Editing a nanobody against the toxin Doc

The target is the toxin Doc from Bacillota, possibly a single domain of it: MKRTEDSLDAKQVLSVIEKYSTALDLLDEYDHQTMGRPEGNGAIYVLTYEECKHVIDSMKFGNESAIFGNEKDDSFKGSIGNIYQSFGGQDVYPSLEEKAANLLYFVTKNHSFSDGNKRIAAAMFLYFLDKNGVLFVDGKKLIADHTLVALTIMIAESKPEEKEMMISVIMNCIA

The starting binder is a nanobody of 113 residues: QVQLVESGGGLVQPGRSLRLSCAASGYKRIILIMAWYRQAPGKQRELVASITANGRTKYADSVKGRFTISRDNGKNTVYLQMNSLKPEDTAVYYCNVGGGRYWGQGTQVTVSS

Predicted structure:
Amino acid sequence: MKRTEDSLDAKQVLSVIEKYSTALDLLDEYDHQTMGRPEGNGAIYVLTYEECKHVIDSMKFGNESAIFGNEKDDSFKGSIGNIYQSFGGQDVYPSLEEKAANLLYFVTKNHSFSDGNKRIAAAMFLYFLDKNGVLFVDGKKLIADHTLVALTIMIAESKPEEKEMMISVIMNCIA
Amino acid sequence: QVQLVESGGGLVQPGRSLRLSCAASGYKRIILIMAWYRQAPGKQRELVASITANGRTKYADSVKGRFTISRDNGKNTVYLQMNSLKPEDTAVYYCNVGGGRYWGQGTQVTVSS
């Protein structure tokens, strides 16, 4: 991968993180004022495909490409569902940290969109943390912006065989 | 190894209070979310309350206004103050940390005249 292309990707992802970290705080205040639609049956917030699609659609700030966020297939919906997968009543990813890490990994690696995969993955990760009330802890972001940028690029360049290493690295950055 | 030590359950009359405690040890970072679940005989386990490291809380509708969840981050301990107890609150109460990964053995709460 070319050094210039990596630098552009990093700037684009960082811009999304900076913009959506602020917007996610405002959306969190809005959610407290709305009907408080079902909080779910468990302690961890359950993302729906529909709300995630809405967030992605709102990420268009007038400087994205025309194909930004266009889904190529159903793999994004699958990525959202997979973090809540269970067998025999046992979650495959039982912890908040495991769900968050696998969300970032799946959305980055699955190439669900024609454009914006790294930016969308970062936004979905931040959104999940915010909806679970842990984007900020003691007034400090749970993960530094440039750390999240670095993670998305590292995941995108990784080999499939390195998945467990990538998950471990992500989890150590937030847990 | 992560260990959870629950306490505070018991037999009480309707209208009385109990305070549950659960201390977690062996967790290598801040515990992002702590929760209490309960399971009555013949029923599925249900969330009673949860609290994030930032202090954001969630409550089941059936306990809102009567139960209060709190935590002491310095002790990695979560509490459930249960006021105005009803027979319907009778269940085994389970401490949960790590968002579903670690569970206590449970403590029995029985509300009966």

The site on Doc combines helical residues, including Leu96 to Glu98, Asp130 to Asn132, Met171 and Asn172, with neighbouring loops. These supply Glu39 to Ile44, Pro94, Ser95 and a hydrophobic patch around Val134, Val137 and Leu142. The nanobody meets this surface with its binding loops, CDR1, CDR2 and CDR3, and with framework residues Tyr37 and Leu47.

All structures and outcomes here are computed predictions, with no measured affinities behind them. Residues are numbered sequentially along each chain, without an antibody numbering scheme. Each step edits the nanobody and is compared with the reference, the best design so far, which at first is the starting binder.

Problem 1. What does Gly99Gln in CDR3 do to binding?

Solution. Predicted binding is greatly reduced. Gly99 lies in glancing contact with Doc's Ile44, Pro94, Ser95 and Leu96. Gln99 makes a hydrogen bond to Ser95, but through its own backbone, so the added side chain shows no clear benefit. The loop may need glycine's small size or flexibility here.

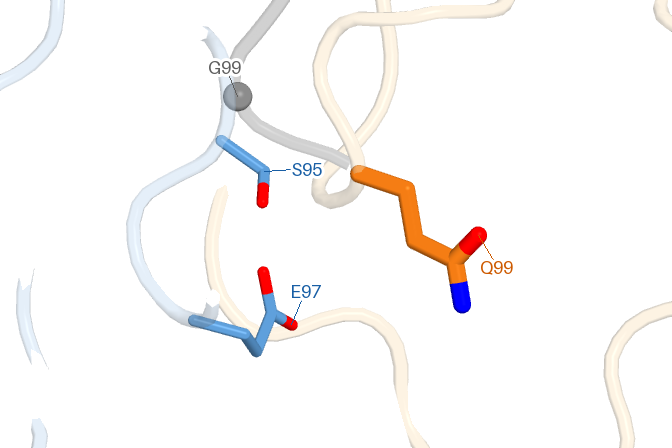
Gly99Gln near Doc's Ser95 and Glu97, with the old binder laid onto the new pose, the old side chain gray, the new one orange and target residues blue. Dashes in these pictures mark polar contacts in a single prediction; a bond that most other predictions lack is treated as absent in the text.

Problem 2. How does Ser50Thr/Gly99Leu, in CDR2 and CDR3, fare?

Solution. It underperforms badly in silico. Ser50 originally rests against Doc's Ala43, but the variant cannot be placed reliably, so its contacts are unknown. Both edits add bulk, and their effects cannot be separated, although the previous step casts suspicion on position 99.

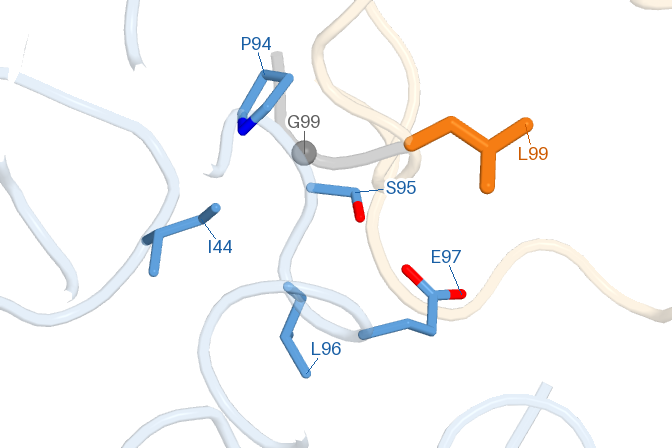
Gly99Leu laid onto the earlier pose, beside Doc's Ile44 and Pro94 to Glu97.

Problem 3. What follows from Arg29Tyr/Ser50Val, in CDR1 and CDR2?

Solution. The variant is far less likely to bind, by the model. Arg29 donates hydrogen bonds to the backbone of Doc's Asn172 and Ala175, which tyrosine may be unable to reproduce. Valine also puts a branched group beside Doc's Ala43. No dependable arrangement emerges, and either edit could be responsible.

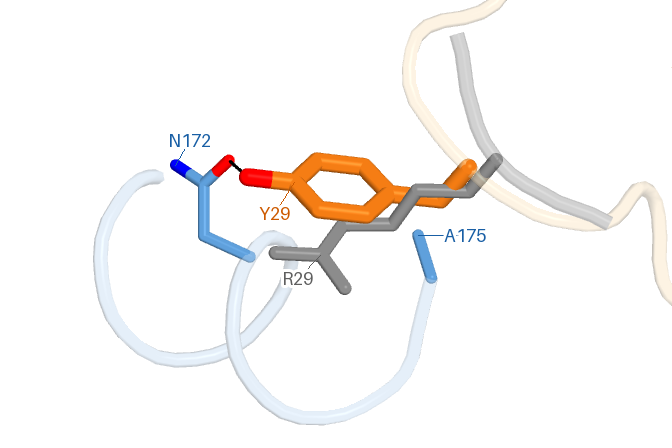
Arg29Tyr with Doc's Asn172 and Ala175.

Problem 4. What is the effect of Gly99Ile alone?

Solution. It is expected to reduce affinity sharply, and the binding geometry becomes uncertain. A hydrophobic side chain might seem suited to Doc's nearby Ile44 and Leu96. Yet both polar and hydrophobic replacements have now lost on their own, suggesting that space or backbone shape matters more than polarity.

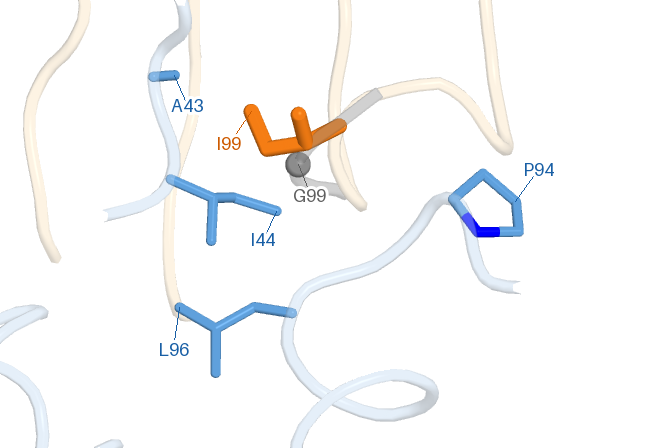
Gly99Ile among Doc's Ala43, Ile44, Pro94 and Leu96.

Problem 5. How does the CDR1 pair Tyr27His/Arg29Ser compare?

Solution. The result is a predicted loss. Neither tyrosine nor histidine at position 27 holds a consistent contact in this comparison. Ser29 gives up arginine's bonds to Doc's Asn172 and Ala175, and the nanobody's Ala53 loses touch with Doc's Val137. The shorter reach at 29 is a plausible cause, though it is not tested alone.

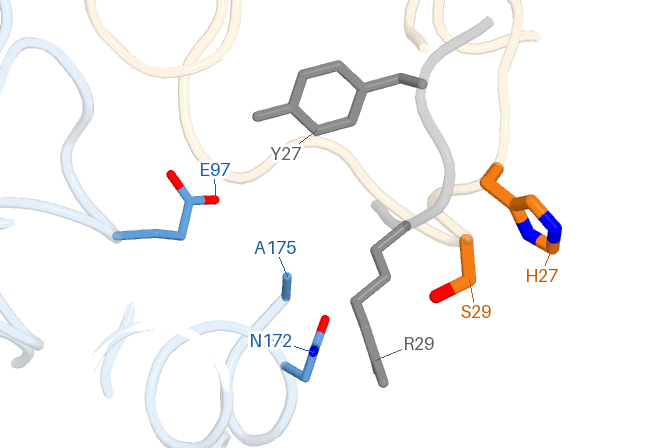
Tyr27His/Arg29Ser with Doc's Glu97, Asn172 and Ala175.

Problem 6. What happens with Thr52Asn in CDR2?

Solution. Predicted binding is improved. Thr52 simply leans on Doc's Val134. Asn52 keeps that contact and adds hydrogen bonds to the backbone of Doc's Asn132 and Gly133, probably because its amide reaches groups that threonine's shorter hydroxyl cannot. The nanobody's Arg56 also gains a bond to the Asn132 backbone, and its Arg101 settles against Doc's Glu98. The reference now carries Thr52Asn.

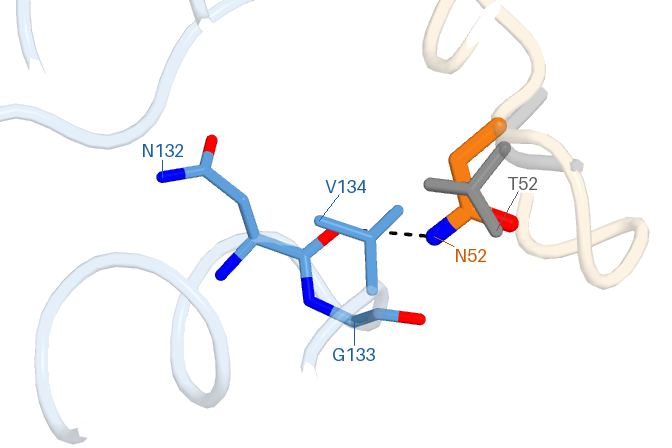
Thr52Asn beside Doc's Asn132, Gly133 and Val134.

Problem 7. What comes of Ile33Phe/Gly100Met, in CDR1 and CDR3?

Solution. There is a large predicted loss. Phe33 retains isoleucine's contacts with Doc's Ala43 and Leu96 and extends to Asn132, while Met100 presses on Pro94, which glycine only brushes. However, hydrogen bonds disappear from the nanobody's Tyr27, Tyr37 and Arg56 to Doc's Glu97, Ala43 and Asn132, respectively. The added bulk may nudge these polar partners apart.

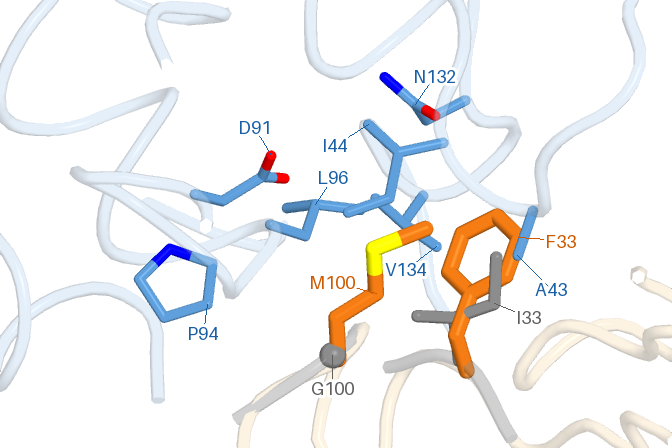
Ile33Phe/Gly100Met amid Doc residues including Ala43, Pro94, Leu96 and Asn132.

Problem 8. How does Leu32Ala/Ser50Ile, in CDR1 and CDR2, perform?

Solution. The pair is expected to reduce affinity greatly, and it yields no trustworthy complex. Leu32 nestles against Doc's Glu97, Val134 and Leu142, a surface alanine is probably too short to cover. Isoleucine may also crowd Doc's Ala43. Every enlargement of Ser50 has accompanied a loss, but always alongside another edit.

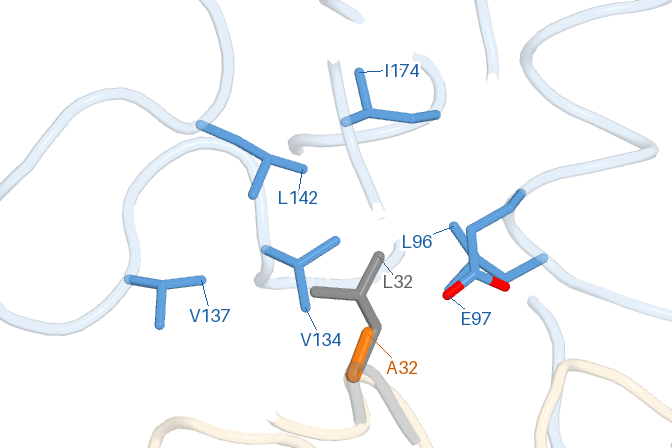
Leu32Ala laid onto the earlier pose, with Doc residues including Glu97, Val134 and Leu142.

Problem 9. What does Arg29Phe/Arg101Pro, in CDR1 and CDR3, do?

Solution. It falls far behind in silico, with no settled placement on Doc. Phenylalanine cannot make Arg29's side-chain hydrogen bonds to Doc's Asn172 and Ala175. Proline cannot form Arg101's salt bridge with Doc's Glu98, and it also constrains the loop. This pair alone cannot show which change matters.

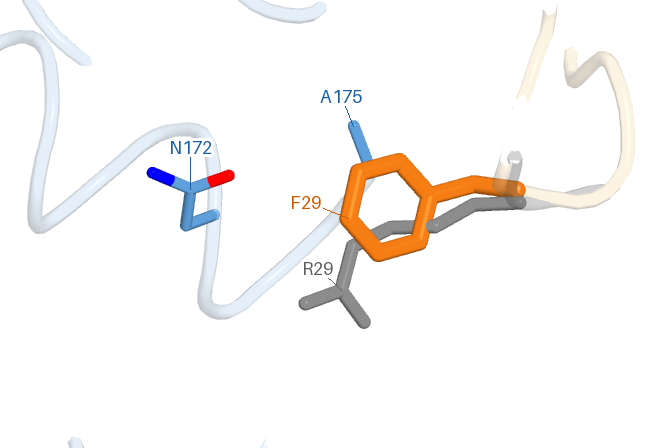
Arg29Phe laid onto the earlier pose, near Doc's Asn172 and Ala175.

Problem 10. What is the outcome of Leu32Met/Gly99Tyr, in CDR1 and CDR3?

Solution. This variant is much less likely to bind, by the model, and its position on Doc is unresolved. Methionine keeps the hydrophobic character suited to Doc's Val134 and Leu142, while tyrosine puts a large ring where glycine skims Pro94 to Leu96. Earlier steps make position 99 the likelier cause, leaving Met32 unjudged.

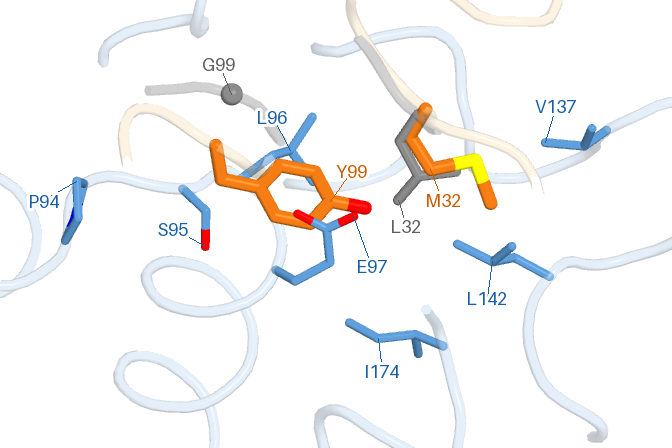
Leu32Met/Gly99Tyr laid onto the earlier pose, with Doc residues including Pro94 to Glu97 and Leu142.

Problem 11. How does Leu32Ile/Gly100Arg, in the same loops, compare?

Solution. Predicted binding drops steeply. Ile32 keeps Doc's Glu97 and Val134 but trades Leu142 for Leu96. Arg100 forms a backbone-to-backbone hydrogen bond with Doc's Pro94, which makes no use of its charge. The nanobody's Arg56 loses its bond to Doc's Asn132, and its Arg101 fits less snugly against Glu98. Altered branching at 32 or bulk at 100 could each disturb the fit.

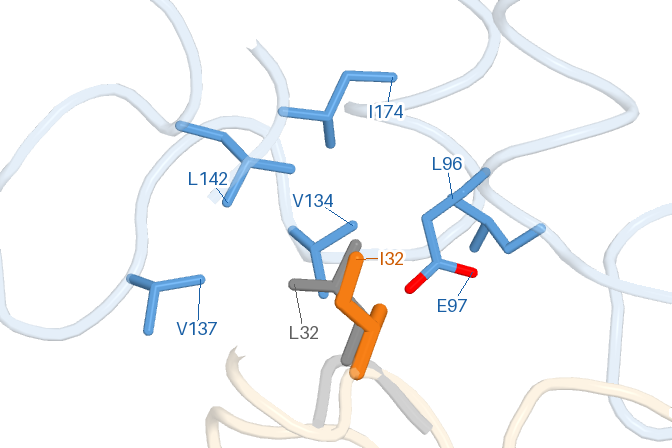
Leu32Ile with Doc residues including Leu96, Glu97, Val134 and Leu142.

Problem 12. What results from Asn54Met/Gly98Ile, in CDR2 and CDR3?

Solution. The pair strongly underperforms in silico, and the nanobody adopts a different pose. In the reference, Asn54 hydrogen-bonds to the backbone of Doc's Gly133 and Phe136, and Gly98 lies lightly along Ser95 to Glu97. Now Met54 meets Doc's Met165 and Met166, while Ile98 grazes Ala10, His146, Val149 and Ile153. Losing the amide at 54 or adding a branched hydrophobe at 98 may destabilize the original arrangement.

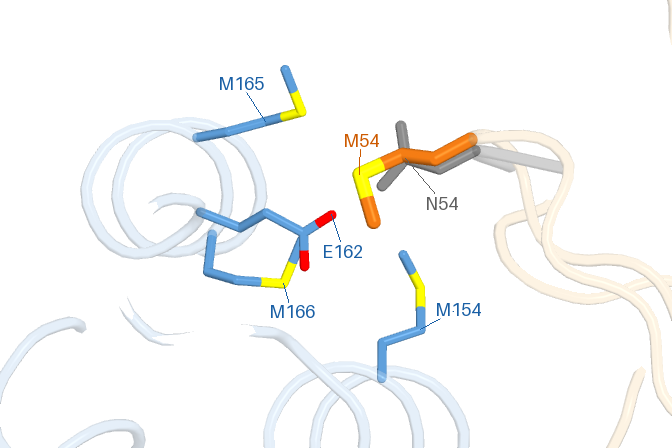
Asn54Met near Doc's Met154, Glu162, Met165 and Met166, with the old binder laid onto the new pose.

Problem 13. What does Arg29Phe do by itself?

Solution. It brings a large predicted loss and leaves the docking uncertain. This edit is therefore enough to produce a loss like that in step 9. In this reference, CDR1 appears to depend on arginine's bonds to the backbone of Doc's Asn172 and Ala175.

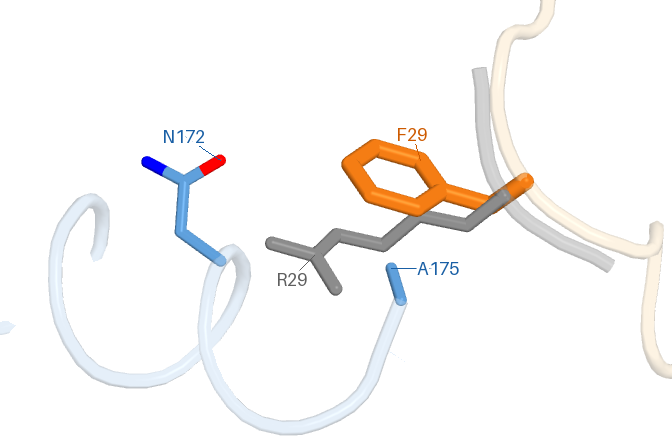
Arg29Phe laid onto the earlier pose, beside Doc's Asn172 and Ala175.

Problem 14. What does Arg101Ala in CDR3 do by itself?

Solution. Predicted binding is essentially unchanged, so the reference stays. The salt bridge to Doc's Glu98 disappears, as do the nanobody's Arg56 bonds to Doc's Lys131 and Asn132. In exchange, Ala101 touches Doc's Ser95, and the nanobody's Gly98 forms a backbone hydrogen bond with Doc's Leu96. The salt bridge seems dispensable, perhaps because the new contacts compensate.

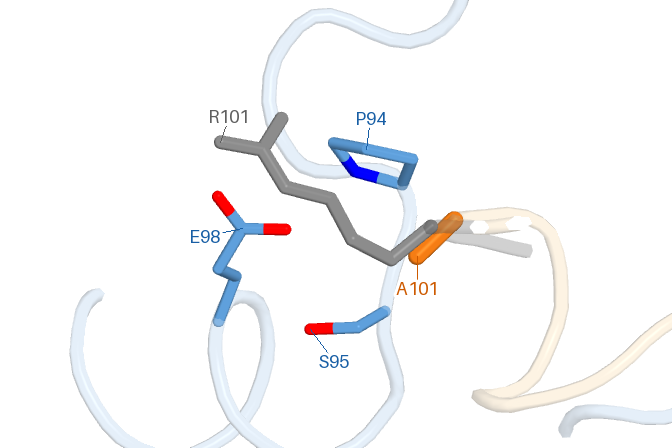
Arg101Ala with Doc's Pro94, Ser95 and Glu98.

Problem 15. How does Ile30Arg/Gly98Asn, in CDR1 and CDR3, fare?

Solution. The pair is expected to enhance affinity and joins Thr52Asn in the reference. Unlike the loosely placed glycine, Asn98 fits against Doc's Glu97, hydrogen-bonds to it and pairs its backbone with that of Leu96. Position 30 stays peripheral, moving from Doc's Val137 and Asp138 to light contact with Val137, Leu142 and Ala175.

The nanobody's Arg29 now lies against Doc's Glu97 and Met171 and hydrogen-bonds to Asn172. Some contacts are lost, including those from its Leu32 to Doc's Glu97 and its Ile33 to Doc's Ala43. An amide next to an acid makes Asn98 the more evident contributor, but neither edit is tested alone.

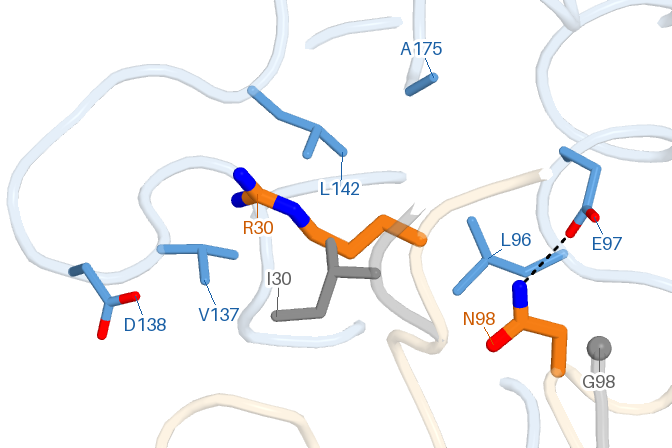
Ile30Arg/Gly98Asn with Doc's Leu96, Glu97, Val137, Asp138, Leu142 and Ala175.

Problem 16. What does Arg29Phe do in this reference?

Solution. Predicted binding is about level, and Arg29 is retained. Phe29 gives up the hydrogen bond but lies against Doc's Glu97, Met171 and Asn172. The nanobody's Tyr27 and Arg30 also sit closer against Doc's Glu97 and Ala175, respectively. Compared with step 13, Ile30Arg/Gly98Asn has made the same edit tolerable, perhaps by securing the loops in a position where a ring can replace arginine's packing.

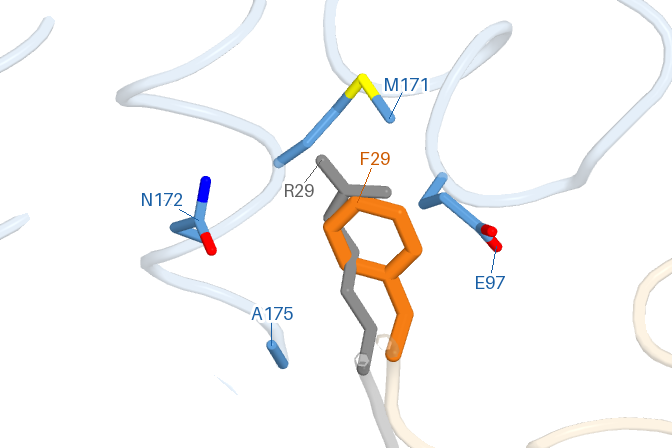
Arg29Phe with Doc's Glu97, Met171, Asn172 and Ala175.

The best design overall carries Ile30Arg/Thr52Asn/Gly98Asn. It far outperforms the starting binder in silico, and its interface is modelled with confidence.

Its sequence is: QVQLVESGGGLVQPGRSLRLSCAASGYKRRILIMAWYRQAPGKQRELVASINANGRTKYADSVKGRFTISRDNGKNTVYLQMNSLKPEDTAVYYCNVNGGRYWGQGTQVTVSS

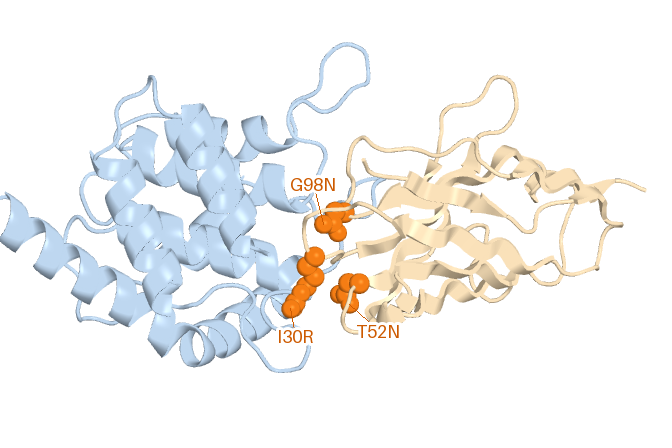
The whole final complex, with Doc pale blue, the nanobody pale orange and the side chains that differ from the start as orange spheres.

Against Doc, the predictions favor compact polar side chains that meet exposed backbone and Glu97. On the nanobody, Asn52 and Asn54 bond to the backbone of Doc's Asn132, Gly133 and Phe136, while Tyr37 and Lys58 reach that of Ala43 and Gly42. Asn98, introduced together with Arg30, joins Tyr27 in bonding to Doc's Glu97. Hydrophobic support comes from the nanobody's Leu32 against Doc's Val134 and Leu142, with Ile33 against Leu96, Ala53 against Val137 and Leu47 against Asn41 to Ala43.

Arginine is the safer choice at nanobody position 29, since phenylalanine is tolerated only with Ile30Arg/Gly98Asn present. Position 101 accepts alanine in the one background tested. The predictions favor keeping Gly99 and, on the weaker evidence of paired edits, avoiding extra bulk at 33, 50 and 100, changes to Leu32, and hydrophobic replacements at 54 and 98.